# Replacements in an antibody Fv against a lasso peptide biosynthesis B2 protein

The target was the lasso peptide biosynthesis B2 protein from a Rhodanobacteraceae bacterium.

Target sequence: MSKFKAKWQAWRALPVSERRQLLRLLMLLPMMHASLALAGYARTRRWCERLSDRPTWQRASAQDIDAARRLTELAAIAGRHGITQASCLRQALVVSTLLRRRGLDAKLQIGVQDDGETFGAHAWVAVDGVATDVPGIEIHHHPLSR

Starting Fv, numbered sequentially along each chain: VH: EVQLVQSGPELKKPGASVKVSCKASGYTFTSYHINWVRQAPGQGLEWMGWISTYKGKPTYADDFKGRFVFSLDTSVSTAYLQISSLKAEDTAVYYCERLPYFENWGQGTLVTVSS VL: DIQVTQSPSSLSASVGDRVTITCITSTDEGFIWNWYQQKPGKVPKLLISGIDTLQPGVPSRFSGSGSGTDFTLTISSLQPEDVATYYCLQVLLNTFTFGQGTKVEIK

A model of the two together, with the target as the first chain:
Amino acid sequence: MSKFKAKWQAWRALPVSERRQLLRLLMLLPMMHASLALAGYARTRRWCERLSDRPTWQRASAQDIDAARRLTELAAIAGRHGITQASCLRQALVVSTLLRRRGLDAKLQIGVQDDGETFGAHAWVAVDGVATDVPGIEIHHHPLSR
Amino acid sequence: EVQLVQSGPELKKPGASVKVSCKASGYTFTSYHINWVRQAPGQGLEWMGWISTYKGKPTYADDFKGRFVFSLDTSVSTAYLQISSLKAEDTAVYYCERLPYFENWGQGTLVTVSS
Amino acid sequence: DIQVTQSPSSLSASVGDRVTITCITSTDEGFIWNWYQQKPGKVPKLLISGIDTLQPGVPSRFSGSGSGTDFTLTISSLQPEDVATYYCLQVLLNTFTFGQGTKVEIK
């Protein structure tokens, strides 16, 4: 009872636009999971690129970077609370696709994350070279892709 | 040019200790961590653990908690692997490797433990 | 408790043959895979990182692929210089797990 009430109160405290984005993310993450399972990484990435391809990309403003970071945070929330838990790879695929559809040059990157205490596999999104999941100075992303 | 140069081969008796060195050059030592990998004769590669060259904190794989100790001397850009209470099954080539890109390996150090 | 199973343990093929080496993991959370080549008496050499990224200087006949829990190294046309033992490495949080290795020989 108290856990459900706390979740409902947190939900209602979100702006309406963020509630809509959360519902969208809660639907897209399982679809991404199914695509990865049935078609594999290479085909799934190609489909995401096709759905989000643009002739030109806009330069991201500071406000665009802040919005990208918020979308990344909402995708992490949806990944913890959805029908299936979603890996950072599935989150990064969805977030990069949505940001590209908004006209930003969002790139999926795969590699390792190092925060000085932990070292491990990570997938993230960069917009104009800025990682959207890293707010602090002490966290380093090291691409192994591209 | 990035290089990891390890100390020479060791012949030891059971119960002794050994300390393998891995001297780094061609880069800023504290910007990259050191991974340790073991390969027994005729066997596969086995991950032992890693040490943060920035914080000095080691992380050990479960099978290597105890007798295996990673350490550093940042003043000479060197990582160390110390093995105490040597057993015959510790006979192997020990590699150091620079993280995070997994491409720079030391030449390996053969440690032979026999009576 | 993470397990990586590499298969086959050995194989023998003719020059020009397509060779496939597979690693299967017990977790679908790991998506970073490295592949190494180790020739007799030599240190391991990184061929592929991050699922399918070919390292500089590695011939284009090598490729990596995979999805979910099955990850594959393919040599499209085996050459005599490809005689070696191949290892996969799964990269997880603070944990790295090697496959058992695959010895590749020429008939």

All structures and outcomes here were predicted computationally, and none was tested by experiment.

## Trial 1: heavy-chain H33R

Heavy-chain H33R increased predicted affinity relative to the starting design. In CDR-H1, the histidine had hydrogen-bonded to target D114 and rested against target F119. Arginine kept the F119 contact and formed a salt bridge with D114, while heavy-chain Y101 and light-chain L92 gained hydrogen bonds to the target. A longer hydrogen-bond donor may have reached the carboxylate more comfortably. This variant became the parent, the design on which further replacements were made.

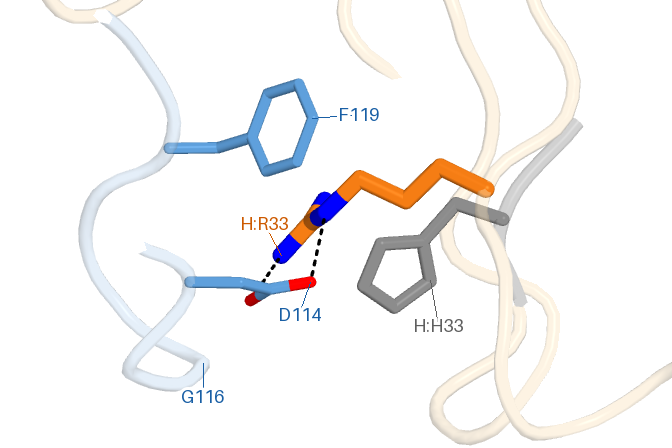
Heavy-chain H33R, with the old side chain in gray, the new one in orange, and target D114, G116 and F119 in blue. These views use one predicted model apiece and draw its polar contacts as dashes; only those that persist from model to model count as bonds in the text.

## Trial 2: light-chain V91F

Placed in the parent, light-chain V91F appeared unfavorable to modelled binding. This CDR-L3 valine had touched target A121, and phenylalanine also reached target V112, G120 and L144. However, neighboring light-chain L92 lost its backbone hydrogen bond with A121, suggesting that the ring nudged the loop out of position.

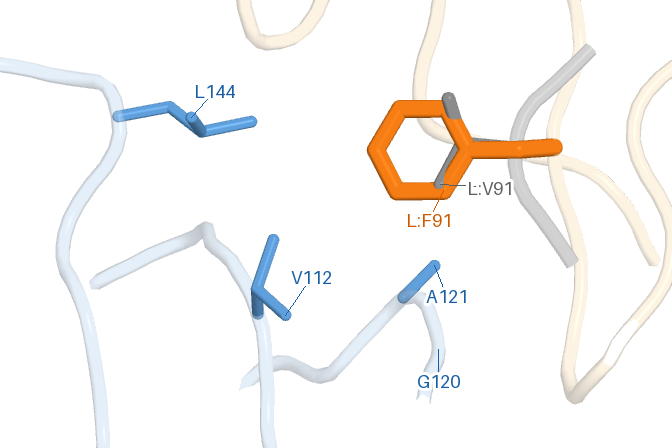
Light-chain V91F beside target V112, G120, A121 and L144.

## Trial 3: light-chain V91W

Light-chain V91W greatly weakened predicted affinity. The complex could not be modelled reliably, so there were no new contacts to interpret. Together with the phenylalanine result, this suggested limited room beside target A121. Valine stayed.

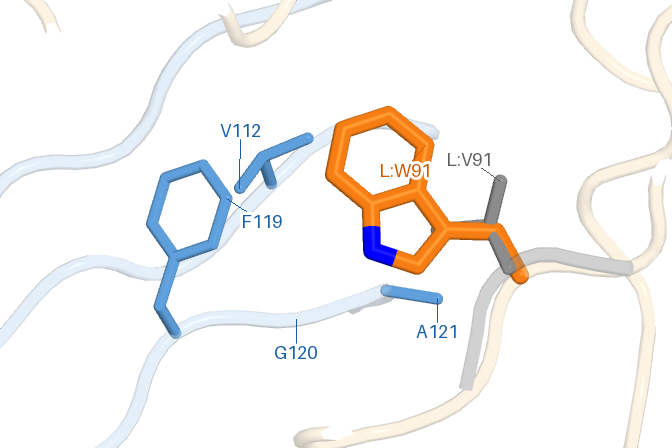
Light-chain V91W with target V112, F119, G120 and A121.

## Trial 4: light-chain I51F

With light-chain I51F, the antibody was expected to bind about as strongly as the parent. The CDR-L2 isoleucine had lain against target Y41 and I110, whereas phenylalanine met Y41 and A42. Either hydrophobic side chain seemed able to cover the tyrosine, and isoleucine was retained.

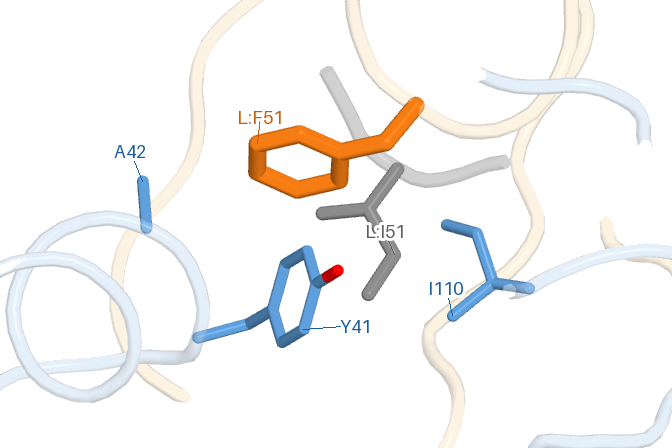
Light-chain I51F near target Y41, A42 and I110.

## Trial 5: light-chain I32L/L93V

The light-chain I32L/L93V variant had higher computed affinity than the parent. In CDR-L1, L32 kept the contacts with target G111 and A121 but traded I110 for L144. In CDR-L3, L93 had contacted target Q113, T118 and G120, while the shorter valine only grazed the target. Light-chain S67 also gained a hydrogen bond to the backbone of target A37.

The reshaped side chains may have seated the light chain better, but neither was tested alone. Both were carried forward.

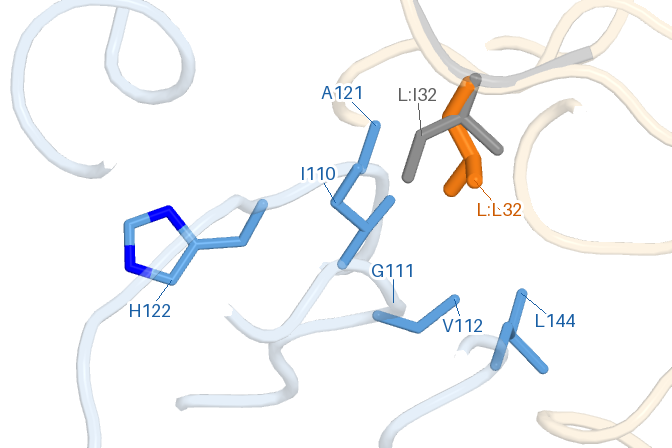
Light-chain I32L among target I110, G111, A121 and L144.

## Trial 6: heavy-chain P100Y

Heavy-chain P100Y seemed inconsequential for predicted binding. Tyrosine preserved the CDR-H3 proline's contacts with target V112, F119 and H142 and added a hydrogen bond to target D114. Elsewhere, light-chain D52 gained a salt bridge with target R45, but light-chain S49 lost its hydrogen bond to target L144. Gains and losses may have cancelled, and the parent kept proline.

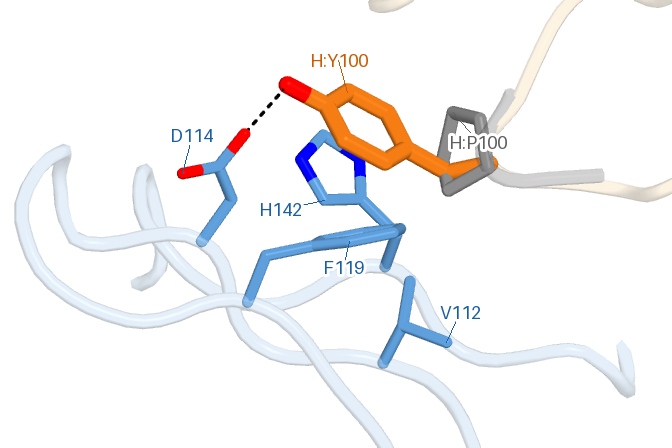
Heavy-chain P100Y with target V112, D114, F119 and H142.

## Trial 7: light-chain I51T

Light-chain I51T weakened modelled affinity and was dropped. Isoleucine had leaned on target Y41, but the smaller, more polar threonine made no lasting contact. Hydrogen bonds from light-chain G66 and S67 to the backbone of target Y41 and A37 also disappeared. Since phenylalanine had been tolerated, this position probably needed hydrophobic bulk.

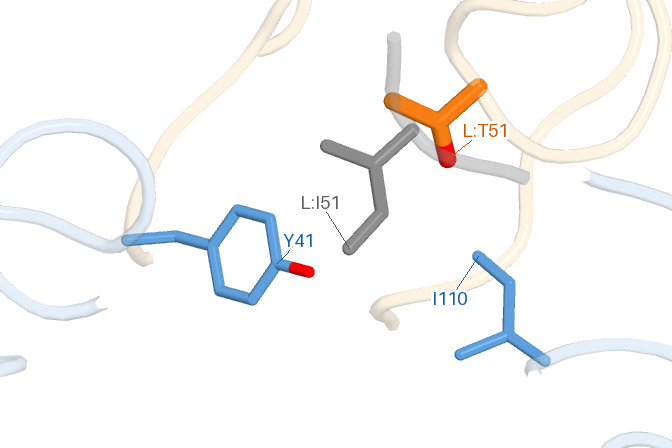
Light-chain I51T near target Y41 and I110.

## Trial 8: light-chain F31W

Carrying light-chain F31W, the antibody was predicted to bind more strongly. Both rings at this CDR-L1 position contacted target C88, L89, I110, A121, H122 and A123, so the larger indole plausibly filled the same, mostly hydrophobic pocket more completely. Nearby, light-chain I51 gained contact with target I110, and light-chain S49 took over from L32 in packing against target L144. This became the parent.

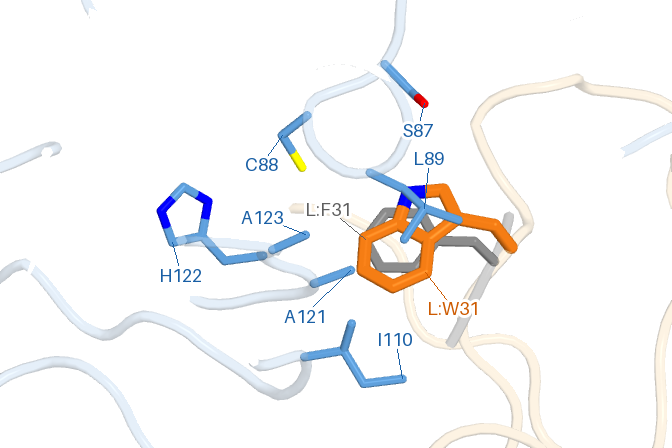
Light-chain F31W among target C88, L89, I110, A121, H122 and A123.

## Trial 9: light-chain T53S

The light-chain T53S variant roughly matched the parent in predicted affinity. Serine kept this CDR-L2 position's contact with target S145 and added a hydrogen bond to the backbone of target R146. A bond to that terminal residue may have offered little over bonding to water. Threonine remained.

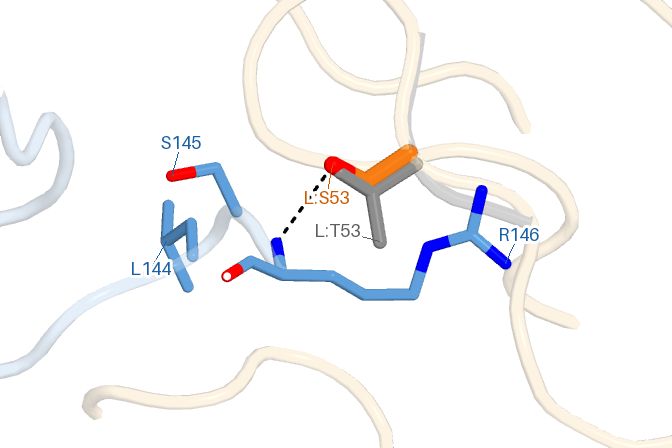
Light-chain T53S alongside target L144, S145 and R146.

## Trial 10: light-chain S49A

Light-chain S49A appeared to make little difference to computed binding and was not adopted. This framework serine had hydrogen-bonded to the backbone of target L144, and alanine kept only the packing against that residue. Either the hydroxyl contributed little, or a salt bridge gained between light-chain D52 and target R45 compensated.

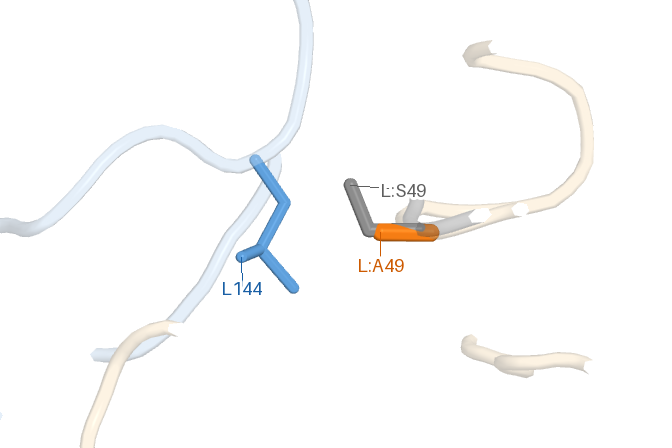
Light-chain S49A beside target L144.

## Trial 11: light-chain G50N

Light-chain G50N lowered predicted affinity. The CDR-L2 glycine had only brushed the target. Asparagine pressed against target I110 and L144, while light-chain I51 and S49 lost their respective packing against those residues. A polar amide was probably a poor substitute on this hydrophobic patch, and glycine was kept.

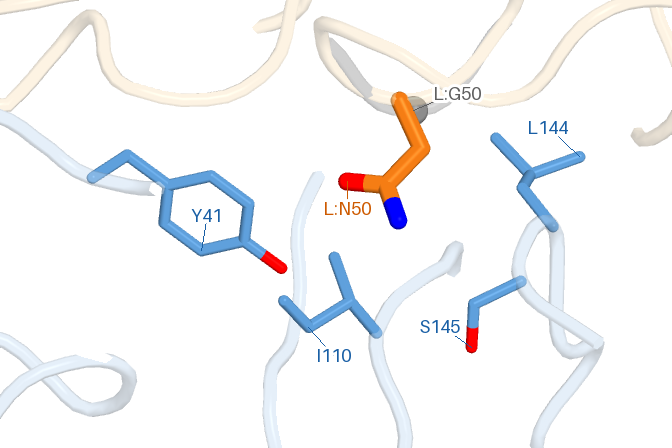
Light-chain G50N with target Y41, I110, L144 and S145.

## Trial 12: light-chain D52G

With light-chain D52G, the antibody was expected to bind less strongly. The CDR-L2 aspartate had rested against target Y41, whereas glycine held no stable contact, and light-chain L32 lost touch with target G111. Removing the side chain may have both uncovered Y41 and loosened the loop. Aspartate stayed.

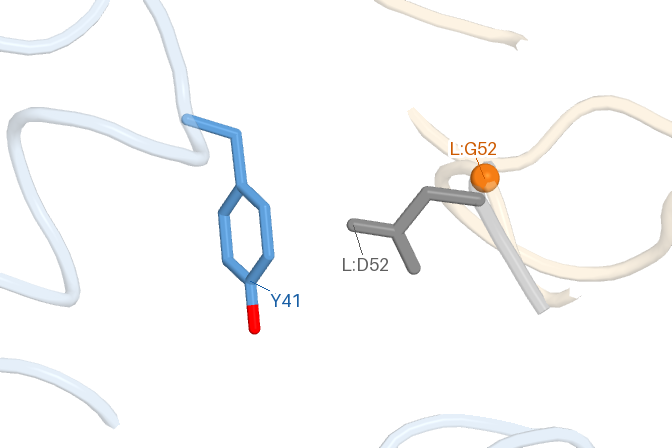
Light-chain D52G beside target Y41.

## Trial 13: heavy-chain R33S/light-chain W31F

The heavy-chain R33S/light-chain W31F variant fell far below the parent in predicted affinity and was discarded. Serine hydrogen-bonded to target D114 but lost arginine's salt bridge, its bond to the target G116 backbone and its contact with target F119. Phenylalanine touched the same pocket residues as tryptophan but undid the replacement from trial 8. Both changes probably contributed, although R33S was not tested alone.

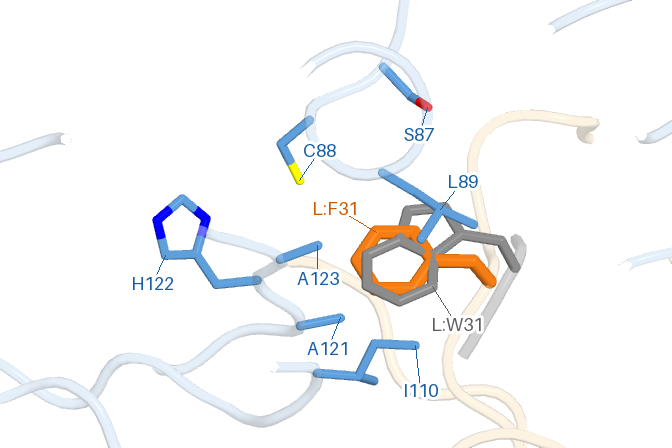
Light-chain W31F among target C88, L89, I110, A121, H122 and A123.

## Trial 14: heavy-chain R33Y

Heavy-chain R33Y seemed roughly neutral for modelled binding, and arginine was retained. Tyrosine exchanged the salt bridge with target D114 for a hydrogen bond and still touched target F119. Elsewhere, light-chain D28 gained a salt bridge and heavy-chain K55 lost one. A positive charge thus appeared dispensable at position 33. The original histidine had made the same contacts as tyrosine, so contacts alone did not explain why only tyrosine matched arginine.

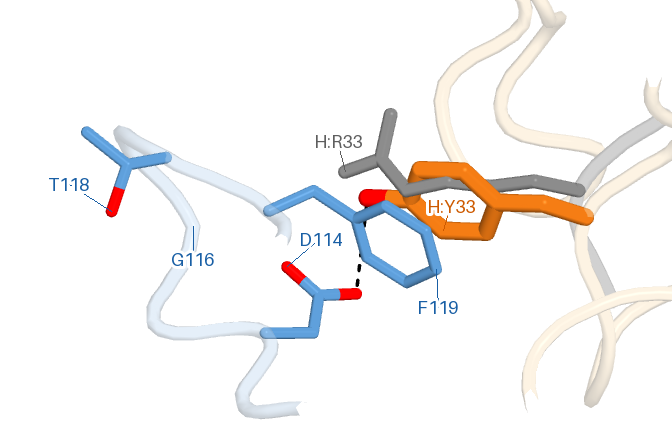
Heavy-chain R33Y with target D114, G116, T118 and F119.

## The final design and what this target wants

The best design combined heavy-chain H33R with light-chain F31W/I32L/L93V. It was predicted to bind far better than the starting Fv, through a confidently modelled interface.

Final sequence: VH: EVQLVQSGPELKKPGASVKVSCKASGYTFTSYRINWVRQAPGQGLEWMGWISTYKGKPTYADDFKGRFVFSLDTSVSTAYLQISSLKAEDTAVYYCERLPYFENWGQGTLVTVSS VL: DIQVTQSPSSLSASVGDRVTITCITSTDEGWLWNWYQQKPGKVPKLLISGIDTLQPGVPSRFSGSGSGTDFTLTISSLQPEDVATYYCLQVLVNTFTFGQGTKVEIK

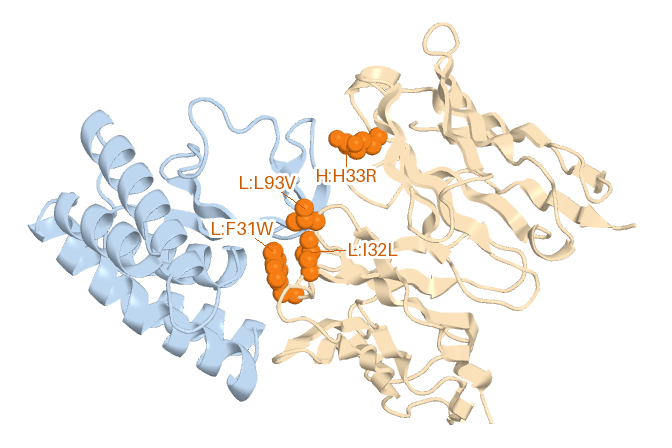
The final complex, with the target in pale blue, the antibody in pale orange and the side chains that differ from the start as orange spheres.

The predictions favored a large aromatic at light-chain 31, in the pocket around target L89, I110 and A121. At heavy-chain 33 they favored a long hydrogen-bond donor, arginine or tyrosine, reaching both target D114 and F119. Heavy-chain W50 and L99 and light-chain F96 also surrounded F119, though they were never varied. Target Y41 was best served by a sizable hydrophobic residue at light-chain 51 and by keeping light-chain D52. Light-chain L32 and V93 were favored as a pair.

The predictions disfavored aromatics at light-chain 91, asparagine at light-chain 50, and smaller side chains at light-chain 51 and 52. Extra hydrogen bonds from heavy-chain 100 or light-chain 53 brought no clear gain, and added packing was a poor trade where neighboring residues lost their own contacts.